Mutating a Nanobody Against a DinB Family Protein

The target is a DinB family protein from Actinomycetes: MLARDDVAVRPAPAVWSPLEYACHVRDVFVVFADRATLMLTEDGPRFADWDQDAAAIAGRYWEQDPHRVAEELAEQGSHLSAVFAAVPPQSWARTGLRSNGSSFTVDSLGRYLLHDVVHHVADVSG

The starting binder is a nanobody, numbered sequentially along its chain: EVQLVESGGGLVQPGGSLRLSCAASGFPLSGYNMAWFRQAPGKEREFVAESFVGGLTNYGASVVGRFTMSRDDSKNTVYLQMNSLRAEDTAVYYCAANNPLSVSDPPKYWGQGTLVTVSS

Every structure and binding outcome here is computed, and none comes from a measurement.

Binder Asn58, in the CDR2 loop, hydrogen-bonds to the backbone of target Ser103. What happens when Asn58Leu makes this side chain nonpolar?

Result: Predicted binding is stronger, and this design becomes the current lead. Leu58 gives up the hydrogen bond and rests against target Phe104. Covering that aromatic ring is probably worth more than a polar contact that water can replace.

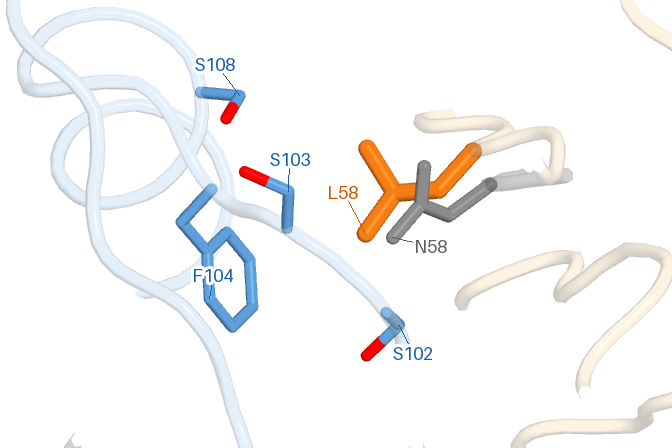
Asn58Leu, with the old side chain gray, the new one orange, and target Ser102, Ser103, Phe104 and Ser108 blue. Throughout, dashed lines are the polar contacts of just the one model drawn; only those that persist from model to model count as bonds in the text.

In CDR3, binder Pro100 only grazes target His120. How does Pro100Gly fare?

Result: Computed binding goes down, so proline stays. Gly100 makes only faint contact with target Tyr112 and Asp116. Glycine may loosen the loop, making its bound shape more costly to adopt.

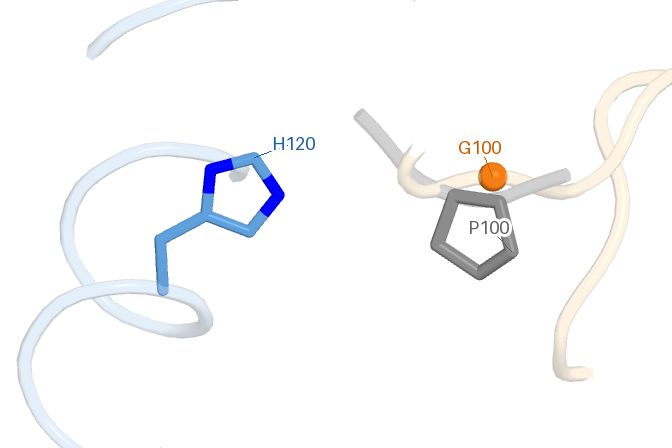
Pro100Gly beside target His120.

Binder Leu56 in CDR2 lies against target Phe104 and Ser108. What does a larger side chain do here, in Leu56Trp?

Result: The mutation is expected to hurt and is dropped. Trp56 retains both contacts and also reaches target Arg111, so the contacts alone do not explain the decline. Its rigid rings may fit less comfortably than leucine.

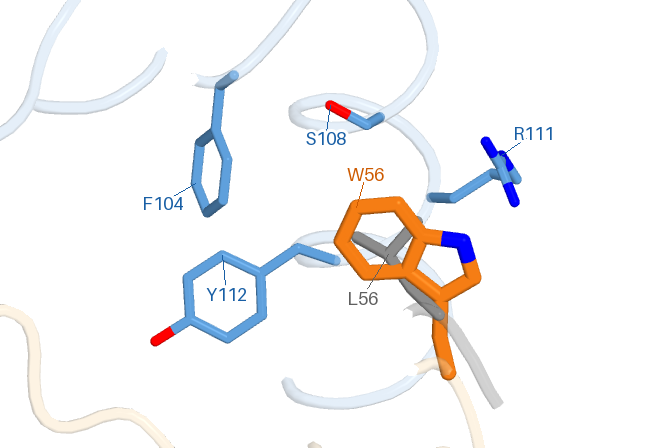
Leu56Trp among target Phe104, Ser108, Arg111 and Tyr112.

Binder Leu58 now sits against target Phe104. How does another hydrophobic residue compare, in Leu58Met?

Result: Predicted affinity decreases, and Leu58 remains. Met58 touches target Ser103 as well as Phe104. Hydrophobicity alone seems insufficient, perhaps because flexible methionine gives up more freedom on binding than branched leucine does.

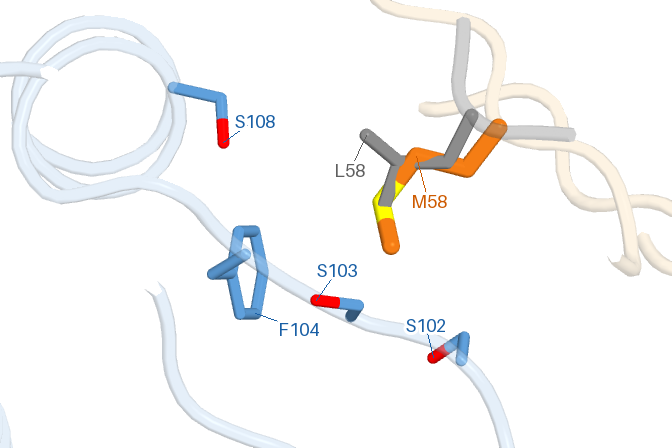
Leu58Met near target Ser103 and Phe104.

Binder Gly54 in CDR2 makes a backbone hydrogen bond to target Asp116, while binder Asn98 in CDR3 has no consistent partner. What follows from Gly54Arg + Asn98Arg?

Result: By the model, this design is far less likely to bind, and both mutations are discarded. It cannot be placed reliably on the target, leaving no new contacts to interpret. Added bulk or charge may disturb the loops, but neither arginine can be singled out.

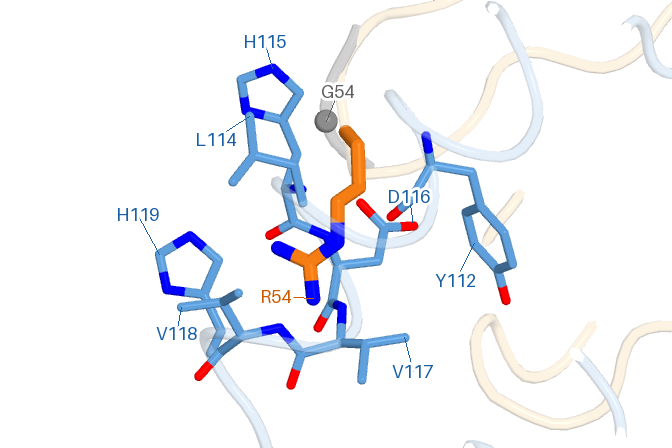
Gly54Arg, laid onto the earlier design's pose, near target Tyr112, His115, Asp116 and His119.

Binder Pro106 in CDR3 makes no lasting contact with the target. What should we expect from Pro106Ile?

Result: Computed binding goes up sharply, and Ile106 joins Leu58 in the current lead. The isoleucine merely brushes target Asp49 and Asn100, but binder Ser104 and the backbone of binder Asp105 gain hydrogen bonds to target Asp49. Binder framework residue Phe47 also shifts its contact from target Gly101 to Asn100. The benefit is probably indirect: removing proline's backbone constraint may let its neighbors settle against the target.

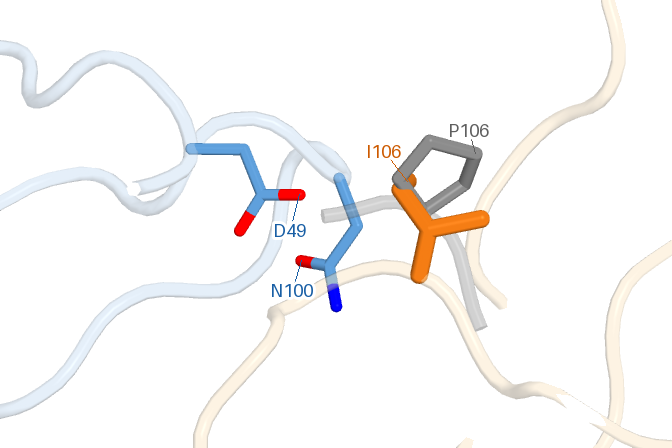
Pro106Ile beside target Asp49 and Asn100.

Binder Glu50 in CDR2 forms a salt bridge with target Arg98. How does Glu50Ile, exchanging charge for hydrocarbon, turn out?

Result: Predicted binding is much weaker, so Glu50 is kept. Ile50 finds no stable partner, binder Leu56 loses target Phe104, and binder Phe47 moves from target Asn100 back to Gly101. The salt bridge likely both compensates the arginine's charge and positions the surrounding interface.

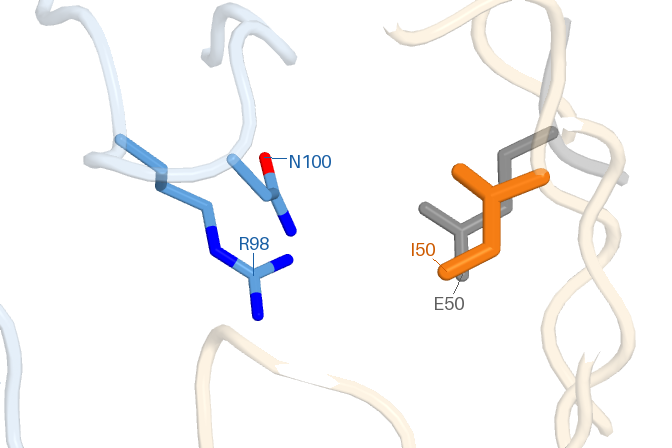
Glu50Ile with target Arg98 and Asn100.

In the current lead, binder Ser102 of CDR3 hydrogen-bonds to target Gln52. What does a negative charge do here, in Ser102Asp?

Result: Predicted affinity is about the same, and serine stays. Asp102 keeps the bond to target Gln52. Binder Pro100 gains contact with target Asp116, while binder Ser104 loses its bond to target Asp49, changes that may roughly cancel.

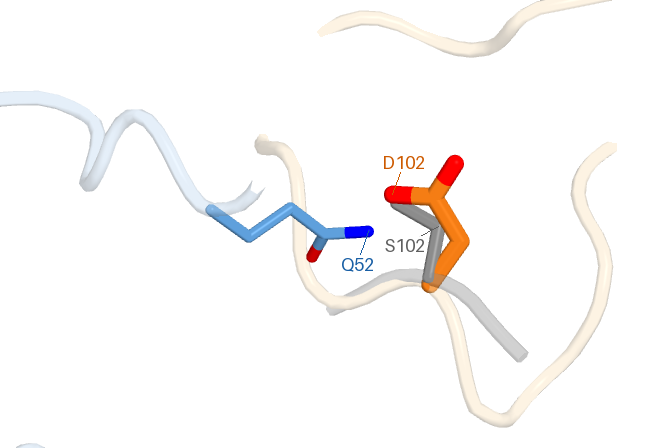
Ser102Asp next to target Gln52.

Binder Phe52 in CDR2 nestles against target Phe104 and Tyr112. Which way does Phe52Trp move things?

Result: Computed binding goes down, leaving Phe52 in place. Trp52 meets the same aromatic partners, but binder Leu56 and Leu58 both lose contact with target Phe104. The larger ring system appears to crowd out its neighbors.

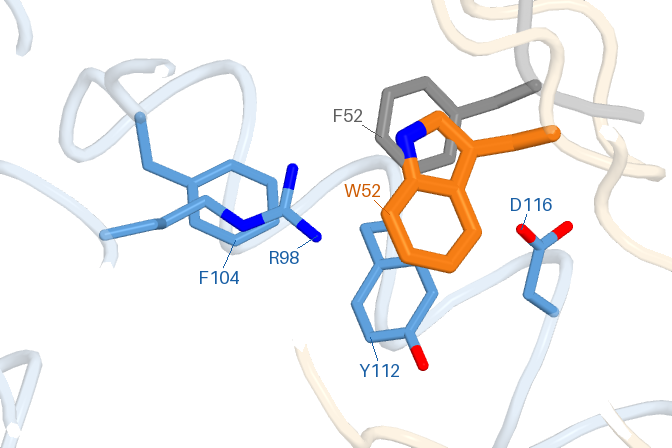
Phe52Trp among target Arg98, Phe104, Tyr112 and Asp116.

Binder Asp105 in CDR3 forms a salt bridge with target Arg98 and hydrogen bonds with Ser99, yet sits near the like charge of target Asp49. What is the balance when Asp105Asn neutralizes it?

Result: Predicted affinity decreases, so aspartate is retained. Asn105 keeps the backbone bonds to target Asp49 and Asn100, but the salt bridge becomes a hydrogen bond and the bond to the target Ser99 backbone disappears. Binder Ser102 also loses target Gln52, while binder Gly54 regains its bond to target Asp116. Pairing with the arginine apparently outweighs the nearby repulsion.

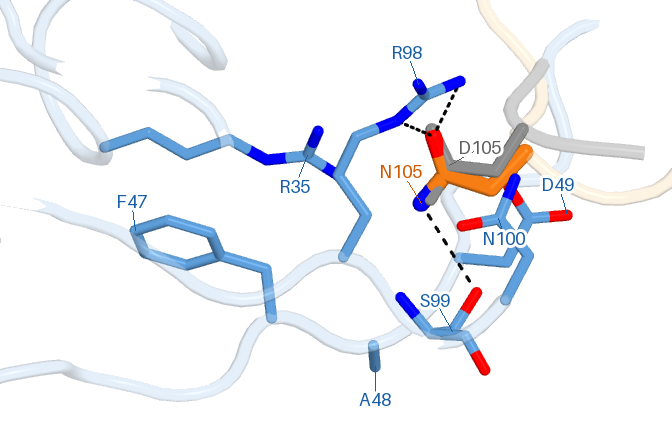
Asp105Asn amid target Arg35, Asp49, Arg98, Ser99 and Asn100.

Next door in CDR3, binder Ser104 hydrogen-bonds to target Asp49. What if both positions change, in Ser104Arg + Asp105Asn?

Result: Predicted binding is weaker than for the current lead, and neither mutation is kept. Arg104 forms salt bridges with target Asp49 and Asp51 and bonds to the backbone of target Trp50. However, Asn105 again lacks the salt bridge to target Arg98, and binder Ser102 again loses target Gln52. The new charge pairs seem not to repay those losses.

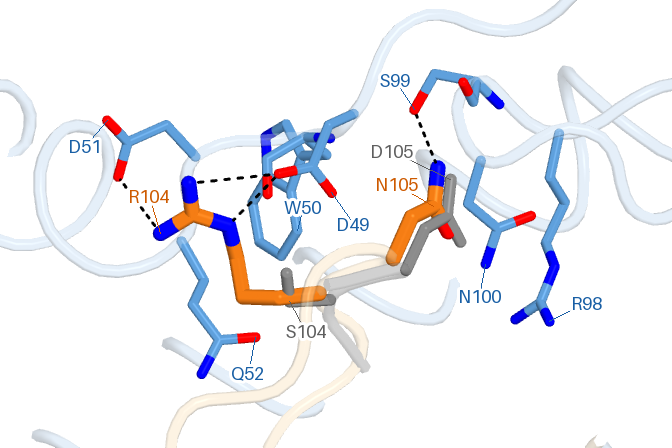
Ser104Arg + Asp105Asn with target Asp49, Trp50, Asp51 and Arg98.

Binder Gly54 now only skims target His115 and Asp116. What comes of placing an aromatic ring there with Gly54Tyr?

Result: The model rates this design less likely to bind, and glycine stays. Tyr54 lies against target His115, Asp116 and His119, but binder Leu56 loses target Phe104. This part of CDR2 may tolerate bulk poorly, which would also fit the earlier design containing Gly54Arg.

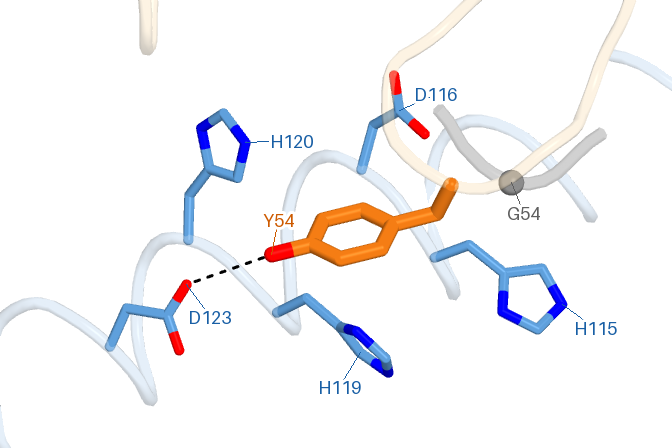
Gly54Tyr near target His115, Asp116 and His119.

In CDR3, the backbones of binder Pro100 and Leu101 now hydrogen-bond to target His120 and His24 respectively, and Leu101 leans on target Tyr21. How does Pro100Thr + Leu101Arg compare?

Result: Predicted affinity increases, and both mutations enter the current lead. Thr100 has only slight contact with target His120, Arg101 preserves the leucine's contacts, and binder Gly54 gains a backbone bond to target Asp116. The loops may seat a little differently, but the contacts offer limited explanation, and neither mutation can claim the gain alone.

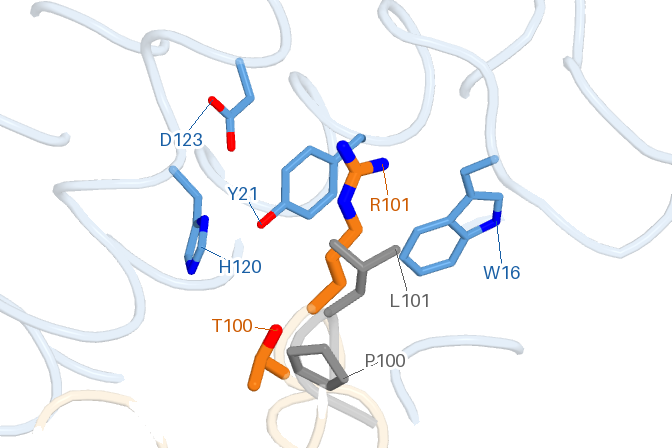
Pro100Thr + Leu101Arg with target Trp16, Tyr21, His120 and Asp123.

Binder Val53 in CDR2 bonds through its backbone to target Asp116. What happens when Val53Thr swaps a methyl for a hydroxyl?

Result: Computed binding is essentially unchanged, and valine remains. Thr53 keeps the backbone bond and adds a side-chain hydrogen bond to the same aspartate. That bond may only offset the cost of stripping water from the polar groups.

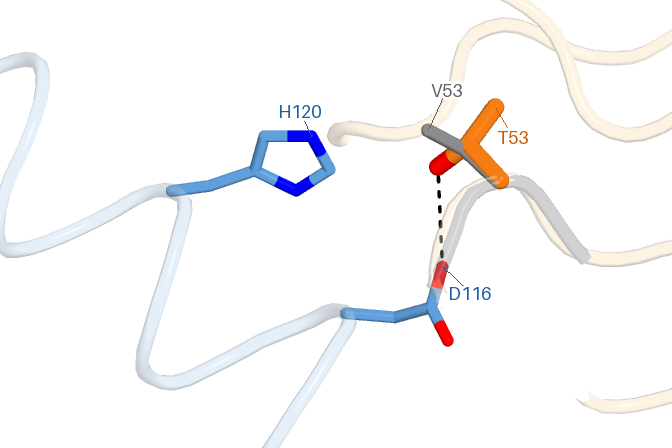
Val53Thr beside target Asp116 and His120.

Binder Val103 in CDR3 fits against target Val28, Phe32 and Trp50, with a backbone bond to Gln52, while binder Leu58 still contacts target Phe104. Where does Leu58Asn + Val103Pro take us?

Result: Predicted binding is far weaker, and the current lead stands. Asn58 returns to the backbone of target Ser103. Pro103 keeps the hydrophobic contacts and adds target His24, but loses the Gln52 bond. Binder Asp105 and Ile106 gain contacts, while binder Phe47, Gly54 and Leu56 lose some. The earlier comparison at position 58 suggests that losing leucine contributes, and proline's lack of a backbone NH may add to the cost.

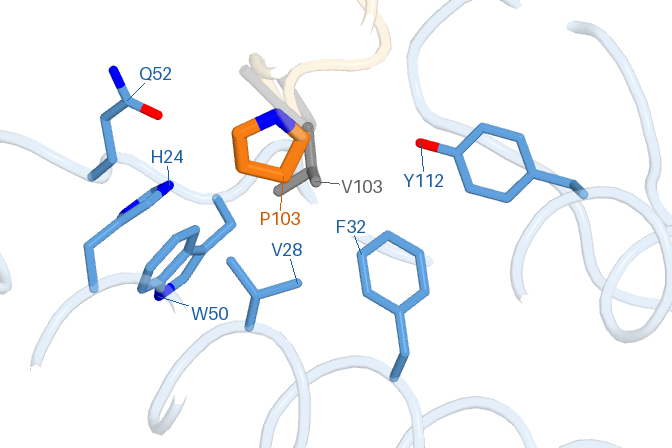
Val103Pro among target His24, Val28, Phe32, Trp50 and Gln52.

Binder Arg101 touches target Tyr21 and bonds through its backbone to target His24. What if it changes along with the same valine, in Arg101Tyr + Val103Pro?

Result: The pair is expected to hurt and is set aside. Tyr101 retains the arginine's contacts, reaches target His120 and hydrogen-bonds to Asp123. Pro103 loses target Val28 and the backbone bond to Gln52. That bond is missing from both Pro103 designs, making proline a plausible cause, although it is never tested alone.

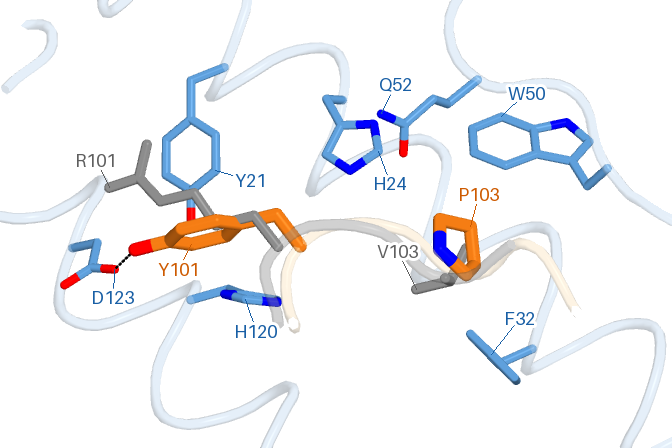
Arg101Tyr + Val103Pro with target Tyr21, Phe32, Trp50, Gln52 and Asp123.

Binder Leu56 now contacts target Phe104, Ser108 and Tyr112. What does a smaller side chain do, in Leu56Ala?

Result: Computed binding goes down, so leucine is kept. Ala56 has no persistent target contact, probably because it is too short. Taken with Leu56Trp, this suggests a site suited to a medium-sized hydrophobic residue.

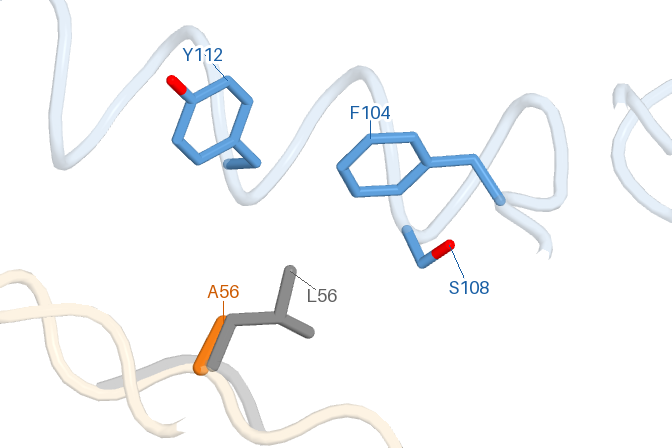
Leu56Ala facing target Phe104, Ser108 and Tyr112.

The best design overall carries Asn58Leu + Pro100Thr + Leu101Arg + Pro106Ile. Its predicted binding is far stronger than that of the starting nanobody, and its interface is modelled with confidence.

Its sequence is: EVQLVESGGGLVQPGGSLRLSCAASGFPLSGYNMAWFRQAPGKEREFVAESFVGGLTLYGASVVGRFTMSRDDSKNTVYLQMNSLRAEDTAVYYCAANNTRSVSDIPKYWGQGTLVTVSS

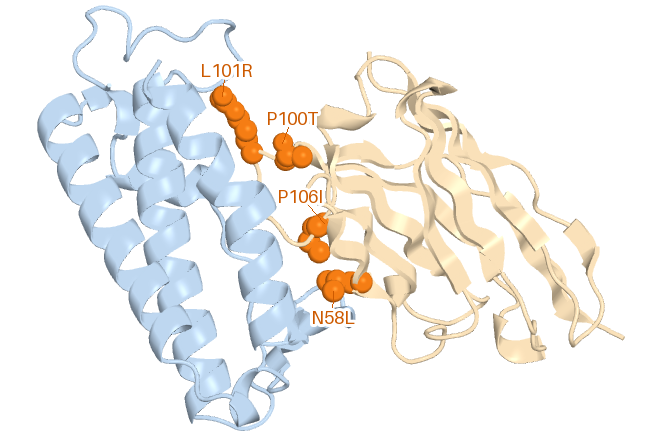
The whole final complex, with the target pale blue, the binder pale orange, and side chains that differ from the start as orange spheres.

What, then, does this target want from a binder? Around target Phe104 and Tyr112, the predictions favor closely fitted hydrophobic side chains: binder Phe52, Leu56 and Leu58. They favor acids at binder positions 50 and 105, both paired with target Arg98, while framework Phe37 and Phe47 cover target Asn100. Binder Val103 supplies a compact hydrophobic group for target Val28, Phe32 and Trp50, along with a backbone able to bond to Gln52. Small polar residues at binder positions 102 and 104 reach target Gln52 and Asp49.

The predictions also favor glycine at binder position 54, threonine and arginine together at 100 and 101, and isoleucine over proline at 106. They argue against neutralizing either acid, tryptophan at 52 or 56, alanine at 56, asparagine or methionine at 58, bulk at 54, glycine at 100 and, less certainly, proline at 103. In these models, extra contacts from a larger side chain count for little when its neighbors lose theirs.